The target is an archaeal RNA-binding protein, or possibly one domain of it.

Target sequence: MTDVEKRLKKMALDPSLDITIRVGKSGLTESLISELDSQLRTRNLVKVKVNRGIADVSSLKDELWQKMAENTSSNIILKRGNIAVFHRK

Starting minibinder sequence: QSSARREREAEYSRAVRALARLVVNELAGVSSLSTARSAQLTVTRRFRSGVRLMRAGGNPAARRGIRELRRIYRTFRRLLRRRARRLLAELRRQ

The predicted pose of the binder on its target:
């Protein structure tokens, strides 16, 4: 693990990093992807939470995270429970 | 042999991930009642195909795989129904 990757992961685990995007009853939408893309332009890290009942199967949640990363040209720094943290490549 | 078992489990895992990916992509594309119906048909066909693949195996990995496919499909149906209700409400407001 590179020094940069280690630093990013440490920042992603910091409890002061707020959740600023929540995936709710509408699920994955193009507007959700656009919002993540917009925040990644101005923030080093973006923390996203999937609300309970939306993607309760781990494989579905994994594909959700992957689609979000792919469509915003970002990397997933941390996945834990219903939370993922993204960083622009 | 253990190589054959690993290959079957990999095949089931790929089918589960493929359904999950399809669900994510189809839900993202739902913007109308017409696209909601198309999404339902497409996902249902893939779900049935995956169950059929695994049913032929009749082994514990196949049974676990079918349970995963069913959980993905139930989640899809729930989210699609919610999206369709919102689209209908939006249409009636206009």
């Amino acid at each position: 693990m590179t020094d940069v990757e280690k630093r990013l992961k440490k920042m992603a685990l910091d409890p002061s990093l707020d959740i600023t995007i929540r995936v709710g009853k509408s699920g994955l939408t193009e507007s959700l992807i656009s919002e993540l893309d917009s925040q990644l332009r101005t923030r080093n890290l973006v923390k996203v939470k999937v609300n309970r009942g939306i993607a309760d199967v781990s494989s579905l949640k994994d594909e959700l995270w992957q689609k979000m990363a792919e469509n915003t040209s970002s990397n997933i720094i941390l996945k834990r429970g219903n939370i993922a943290v993204f960083h622009r490549k | 042999q253990s190589s054959a078992r690993r290959e079957r489990e990999a095949e089931y895992s790929r089918a589960v991930r493929a359904l999950a990916r399809l669900v994510v992509n189809e839900l993202a594309g739902v913007s109308s009642l017409s696209t909601a119906r198309s999404a339902q048909l497409t996902v249902t066909r893939r779900f049935r195909s995956g169950v059929r693949l695994m049913r032929a195996g009749g082994n514990p990995a196949a049974r676990r795989g079918i349970r995963e496919l069913r959980r993905i499909y139930r989640t899809f149906r729930r989210l699609l129904r919610r999206r369709a209700r919102r689209l209908l409400a939006e249409l009636r407001r206009q």

All structures and all effects of sequence changes described here come from computer predictions, not from measurements.

## Variant 1: A20I

With A20I in place, the target is predicted to be engaged far worse than by the incumbent, the best design so far and at this point the starting one. A20, in the binder's first helix, sits against target S59, L60 and E63. The model finds no convincing placement for the variant, suggesting that a bulky, branched isoleucine cannot fit where alanine's methyl group does.

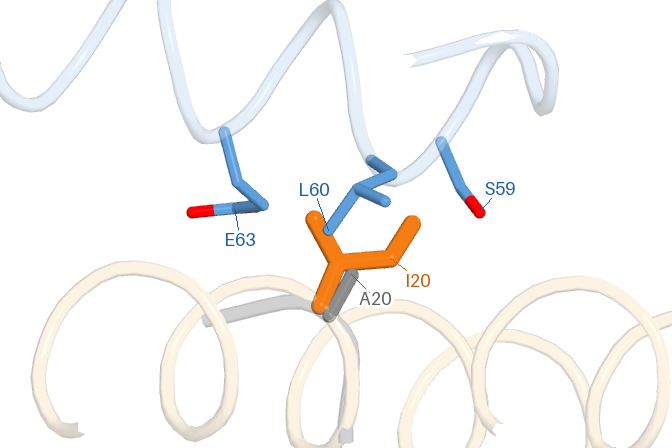
A20I overlaid on the incumbent's pose, with the old side chain gray, the new one orange and target S59, L60 and E63 blue. Each close-up shows one of several predicted models, with close polar atoms joined by dashes; the discussion ignores those that don't recur across predictions.

## Variant 2: A20M + V23F + E68L + I72Y

Against the incumbent, A20M + V23F + E68L + I72Y sharply lowers predicted affinity. Binder V23 normally rests on target L60, while in the third helix I72 meets target V57 and E68 grazes S59. No reliable complex emerges. Enlarging binder positions 20, 23 and 72 together probably crowds this patch.

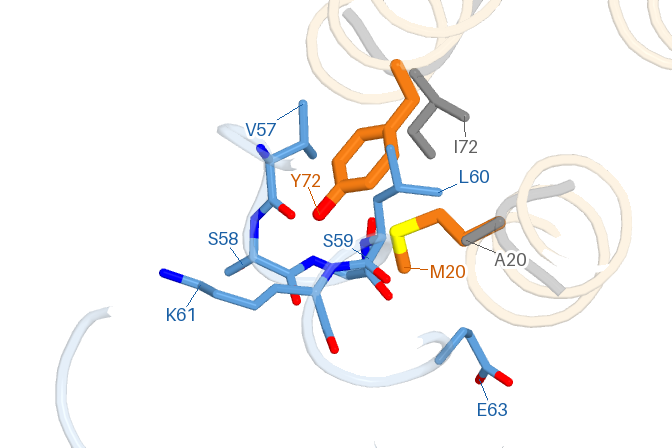
A20M and I72Y overlaid on the incumbent's pose, near target V57, S59, L60 and E63.

## Variant 3: R21K + L27I + A28I + L79V

Carrying R21K + L27I + A28I + L79V, the binder forms a far weaker predicted interaction than the incumbent, with no dependable pose. Binder R21 had a salt bridge to target E63, L27 and A28 lay by target L28, and L79 covered target I54. Lysine keeps the charge but changes its geometry, and valine shortens the reach toward I54. Either could matter, as could the two isoleucines.

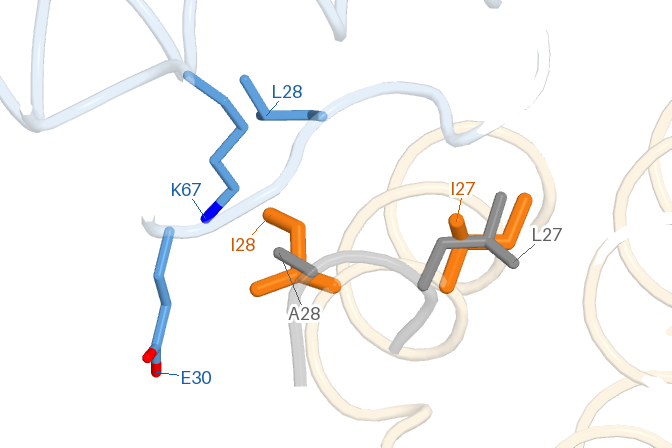
A28I and L27I beside target L28, E30 and K67.

## Variant 4: R17L + A28V + R78E

The R17L + A28V + R78E change seems to hurt predicted binding badly, leaving the pose uncertain. In the incumbent, R17 brushes target E63, A28 touches target L28, and R78 hydrogen-bonds to the backbone of target G53. Glutamate cannot donate that bond, and losing both arginines may weaken attraction to the target's acidic residues.

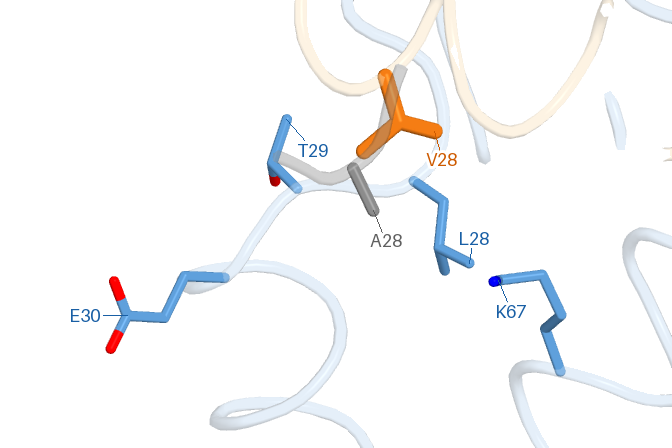
A28V with target L28, T29, E30 and K67.

## Variant 5: T75K + L79K + R86T

Think of T75K + L79K + R86T as a major downgrade to predicted binding. Binder T75 and L79 cover target L60 and I54, while R86 only skims S26. The variant has no trustworthy pose, plausibly because pressing charged lysines onto hydrophobic residues costs them their water and offers no partner in return.

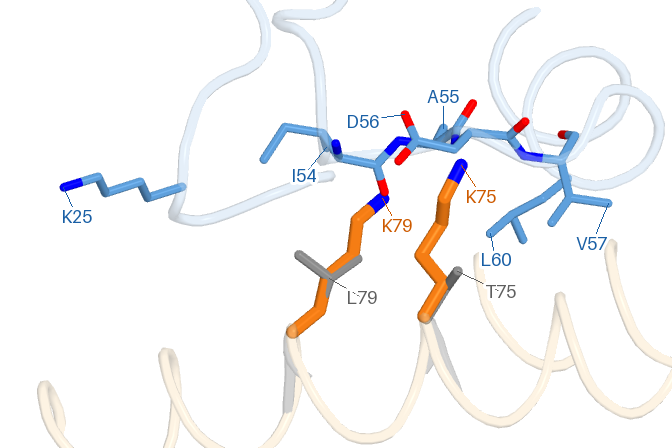
L79K and T75K overlaid on the incumbent's pose, near target I54, V57 and L60.

## Variant 6: R71K + I72Y + R83Y

In the R71K + I72Y + R83Y variant, predicted recognition of the target is far poorer, and the binder's placement is unresolved. Binder R71 and I72 had leaned on target V57, and R83 had hydrogen-bonded to the target backbone at S26 and L28. Tyrosine is unlikely to reproduce arginine's hold on that loop, though I72Y, shared with variant 2, is also a suspect.

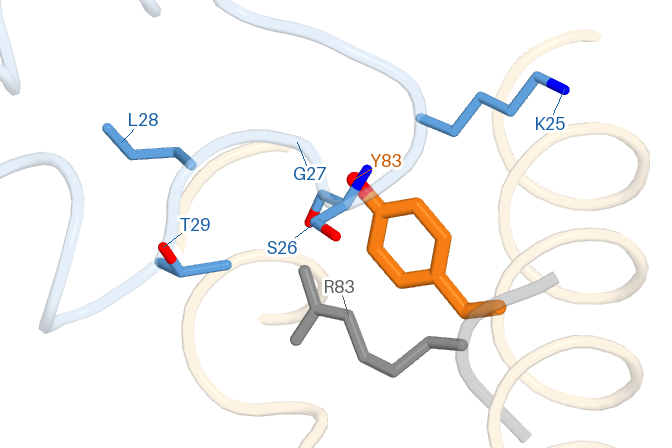
R83Y beside the target loop from K25 to T29.

## Variant 7: R21I + R78N + R83K

With R21I + R78N + R83K in place, modelled engagement is far worse than the incumbent's. These arginines had bonded to target E63, G53 and the S26 to L28 loop, respectively. Isoleucine cannot form a salt bridge, asparagine is short, and lysine lacks arginine's broad hydrogen-bonding tip, which together may explain why no credible complex forms.

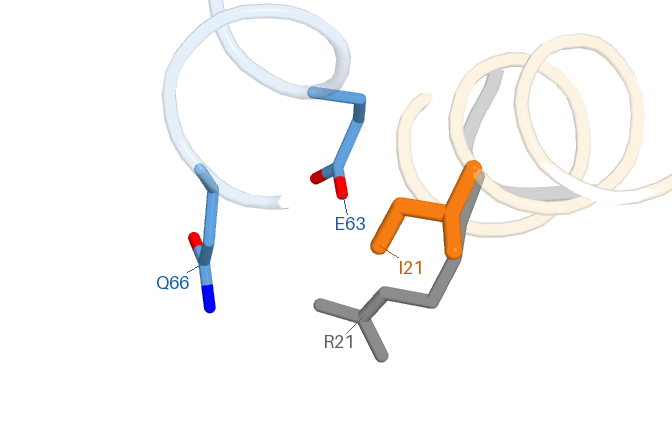
R21I overlaid on the incumbent's pose, with target E63 and Q66.

## Variant 8: N25D

With the incumbent as the baseline, N25D raises predicted affinity. In the binder's first helix, N25 hydrogen-bonded to target K67. Aspartate has nearly the same shape but a negative charge, and turns that contact into a salt bridge, the likely source of the gain. Binder R21 also picks up a salt bridge to target E70, and R71 a hydrogen bond to the backbone of target D56. This variant becomes the incumbent.

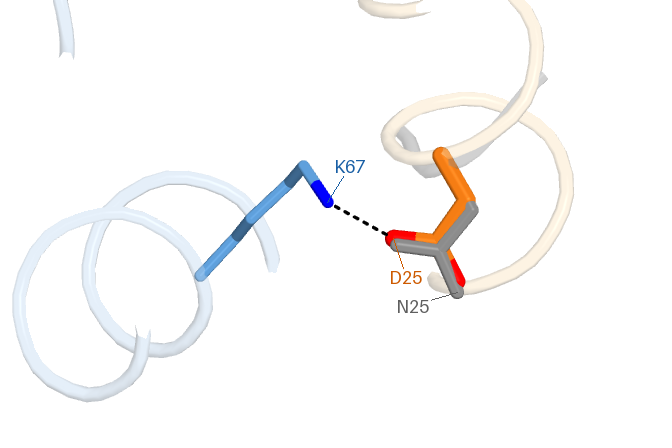
N25D facing target K67.

## Variant 9: A28V + S31T + M54L

Carrying A28V + S31T + M54L, the binder forms a stronger predicted interaction than the incumbent. Binder A28, which by now lay against target K67, becomes a valine nestled against target L28, E30 and I33. In the following binder loop, T31 gains a faint touch on target E30, while position 54, in the second helix, makes no lasting contact before or after.

Valine's extra nonpolar surface is the most plausible cause, although it is not tested alone. A28V also appeared in variant 4, so that loss probably came from its companions or the earlier background. All three substitutions carry forward.

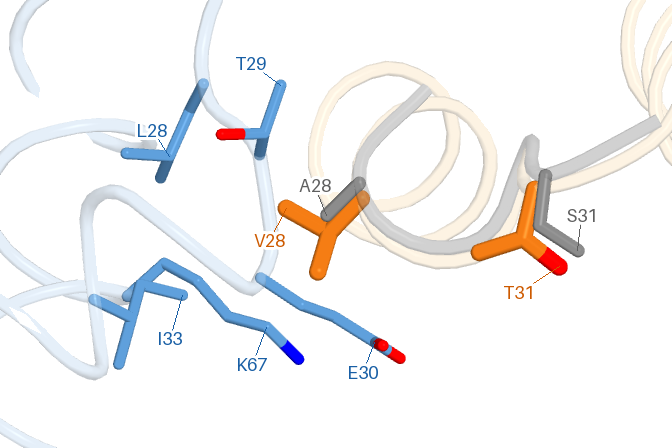
A28V and S31T near target L28, E30, I33 and K67.

## Variant 10: R21H + T31P + L79R

The R21H + T31P + L79R change seems to hurt greatly in the prediction. Binder H21 hydrogen-bonds to target E63, but the salt bridges to E63 and E70 are gone. R79 merely skims the target loop and I54, where leucine sat firmly on S26 and I54. P31 leaves target E30, and V28 loses E30 and I33. Binder E68 gains contact with target V57, evidently too little to compensate.

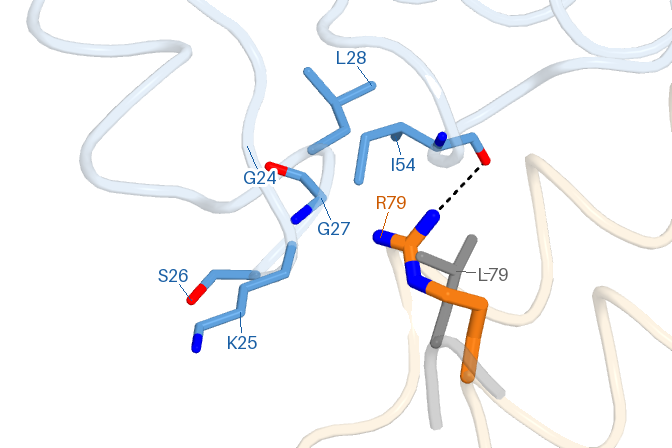
L79R near target I54 and the loop from G24 to L28.

## Variant 11: A20P + D25K + T31V

Think of A20P + D25K + T31V as a steep downgrade to modelled binding, with no convincing pose. Proline likely distorts the binder helix where it meets target S59, L60 and E63, and K25 would repel target K67, which D25 attracted. T31V alters only a glancing contact with target E30.

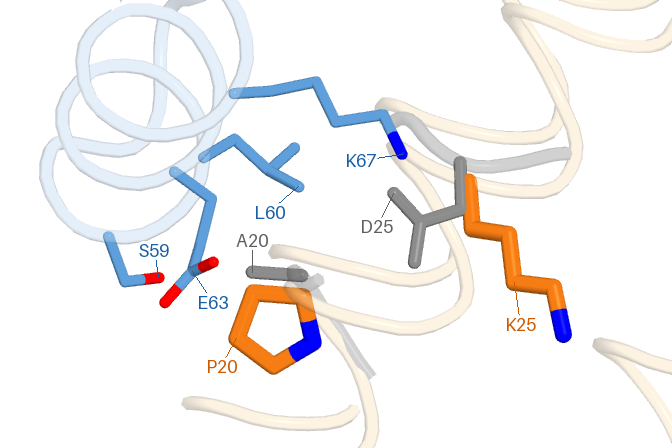
A20P and D25K with target S59, L60, E63 and K67.

## Variant 12: R21P + L27F + I72F + R83I

In the R21P + L27F + I72F + R83I variant, computed recognition is far poorer, and the complex is uncertain. Proline removes the salt bridges to target E63 and E70 and may kink the helix. Isoleucine cannot make R83's hydrogen bonds to the target loop. The phenylalanines add bulk where there was only light contact, with target L28 and with V57 and S59.

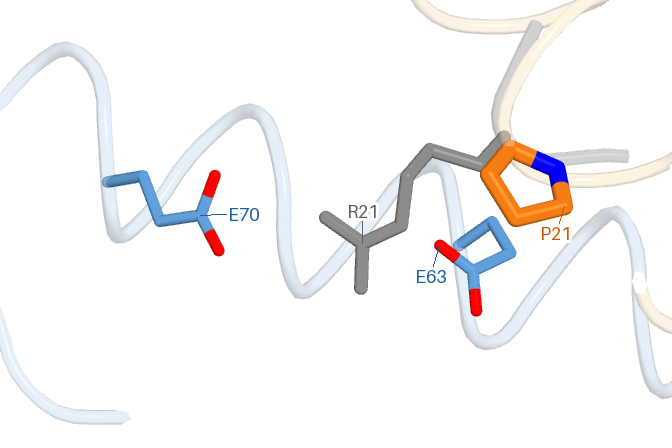
R21P beside target E63 and E70.

## Variant 13: R82H

With R82H in place, the target is predicted to be engaged about as well as by the incumbent. Binder R82 lay against target K25 and S26 and hydrogen-bonded to the K25 backbone. Histidine keeps only the packing against K25, while binder L79 gains target G27. That hydrogen bond looks dispensable, but the incumbent keeps R82.

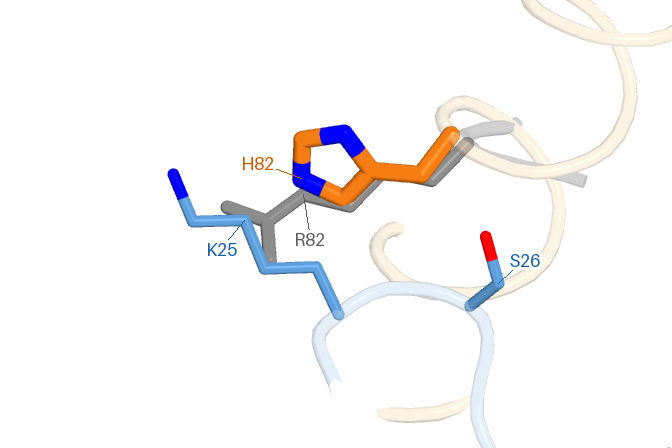
R82H beside target K25 and S26.

## Variant 14: T75V

Relative to the incumbent, T75V keeps predicted affinity near baseline. Valine resembles threonine in shape and rests on target L60 just as it did, though binder R82 slips off target S26. Threonine's hydroxyl appears to contribute little here, and T75 stays.

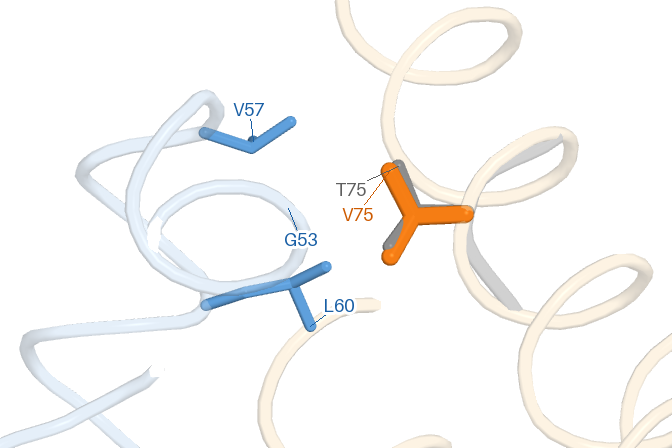
T75V with target G53, V57 and L60.

## Variant 15: R83H

Carrying R83H, the binder forms a weaker predicted interaction than the incumbent. Histidine retains the hydrogen bond to the backbone of target L28 and touches T29, but loses the bond to S26. Binder V24 gains target L28, while V28 loses E30 and R82 loses S26. Unlike its neighbour at 82, this arginine matters, probably because its long, forked side chain can span the loop.

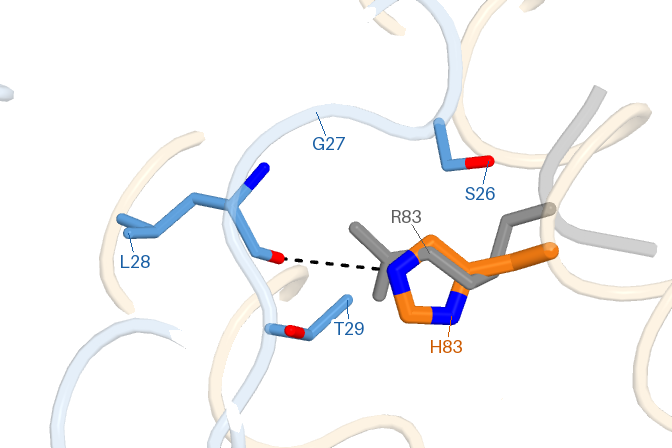
R83H against target S26, G27, L28 and T29.

## Variant 16: Q1S + A15Q + L27M + L79M

The Q1S + A15Q + L27M + L79M change seems to help predicted binding. Binder M79 keeps leucine's contacts with target S26 and I54 and adds G27, and T75 now reaches I54 too. M27 lightly touches target S26 as well as L28, while positions 1 and 15 have no stable target contact.

There are costs: binder R71 leaves target V57, R78 and R82 lose their backbone hydrogen bonds, and R82 sits near the like-charged target K25. Flexible methionine may fit between the loop and I54 well enough to outweigh these, but no substitution is isolated. All four carry forward.

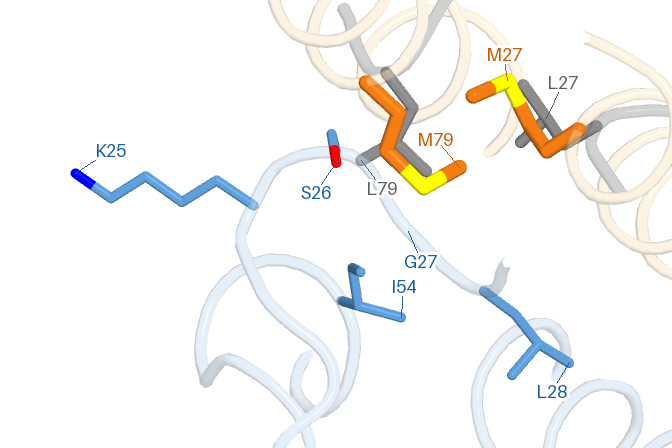
L79M and L27M near target K25, S26, G27, L28 and I54.

## Variant 17: V16D + T75W + M79Y

Think of V16D + T75W + M79Y as a downgrade to predicted binding. Binder W75 still covers target I54 and L60, and D16 grazes target S59 as valine did. Y79, however, keeps only target S26, giving up G27 and I54, and R83 loses its bond to the S26 backbone. The rings may be displacing the binder's third helix, despite new packing by M27 and I72.

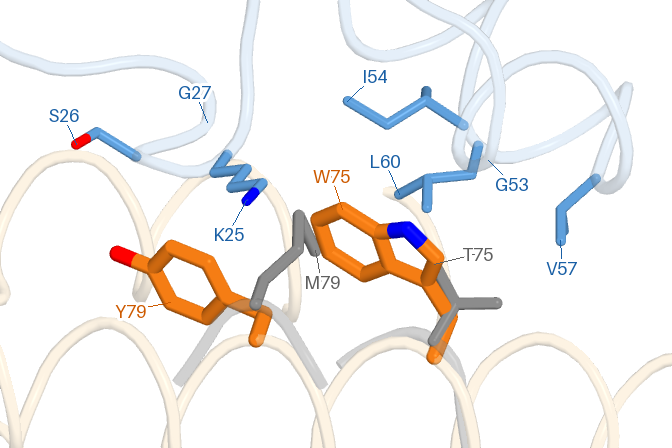
M79Y and T75W near target S26, G27, I54 and L60.

## Variant 18: V24N + M79H + R82D

In the V24N + M79H + R82D variant, predicted recognition is far poorer, with no reliable placement. Binder V24 had fitted against target E63, L64 and K67, and M79 against S26, G27 and I54. Making both polar likely sacrifices hydrophobic packing. D82 could in principle attract target K25, but any benefit is hidden.

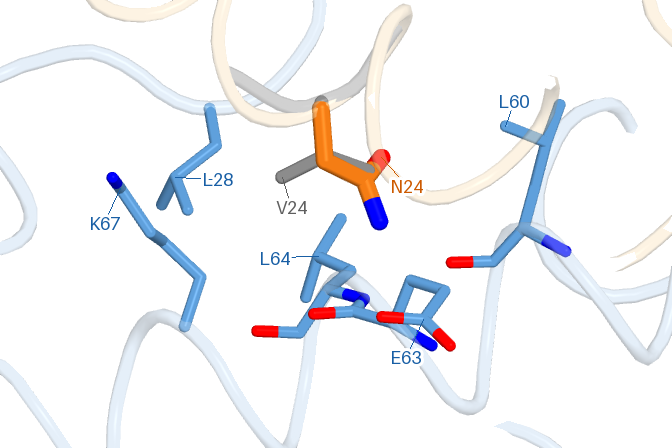
V24N overlaid on the incumbent's pose, among target L28, L60, E63, L64 and K67.

## Variant 19: R17W + R21L + R83M + R86V

With R17W + R21L + R83M + R86V in place, the target is predicted to be engaged far worse than by the incumbent. Binder R17 brushed target E63, R21 formed a salt bridge with it, R83 bonded to the loop backbone, and R86 now hydrogen-bonded to target S26. The hydrophobic replacements are poorly suited to these polar jobs, which probably explains why the model cannot settle on a pose.

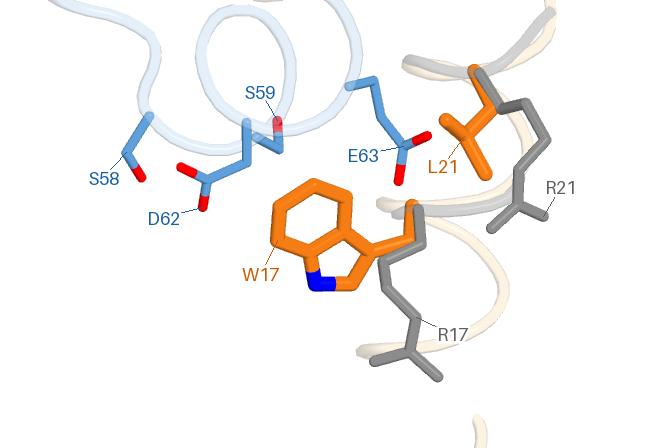
R21L and R17W overlaid on the incumbent's pose, near target S59, D62 and E63.

## The final design

The best design is variant 16, combining Q1S + A15Q + N25D + L27M + A28V + S31T + M54L + L79M. It is predicted to bind far better than the start, and its interface is modelled with confidence.

Final sequence: SSSARREREAEYSRQVRALARLVVDEMVGVTSLSTARSAQLTVTRRFRSGVRLLRAGGNPAARRGIRELRRIYRTFRRMLRRRARRLLAELRRQ

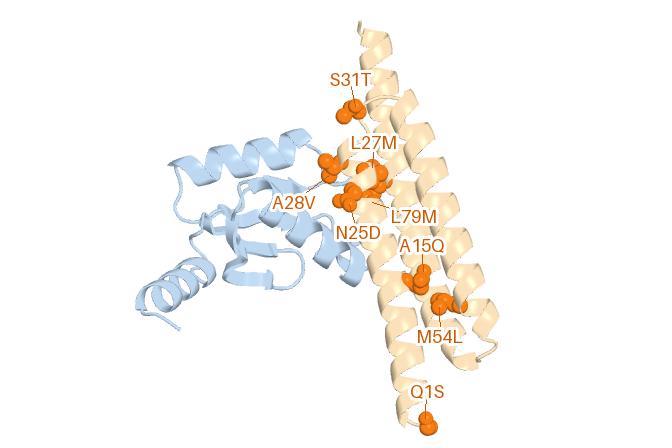
The final complex, with the target pale blue, the binder pale orange and side chains that differ from the start as orange spheres.

## What this target wants

The predictions favor compact side chains against the target helix containing L60, L64 and K67: alanine at binder position 20 and valine at 23 and 24. Valine at 28 reaches target L28 and I33. In the binder's third helix, isoleucine at 72 and threonine or valine at 75 cover target L60, and leucine or methionine at 79 links target I54 to the S26 loop.

Around this packing, they favor aspartate at binder position 25 for target K67 and arginine at 83 for the loop backbone, both supported by single substitutions. Arginine at 21, paired with target E63, also looks important, though it was only replaced alongside other residues. Position 82 tolerates histidine.

The predictions disfavor bulk at binder position 20. With less certainty, since the substitutions came in groups, they also disfavor aromatic rings at 72, 75 and 79, polar or charged side chains at 24 and 79, lysine at 25 or 75, and proline in the first helix.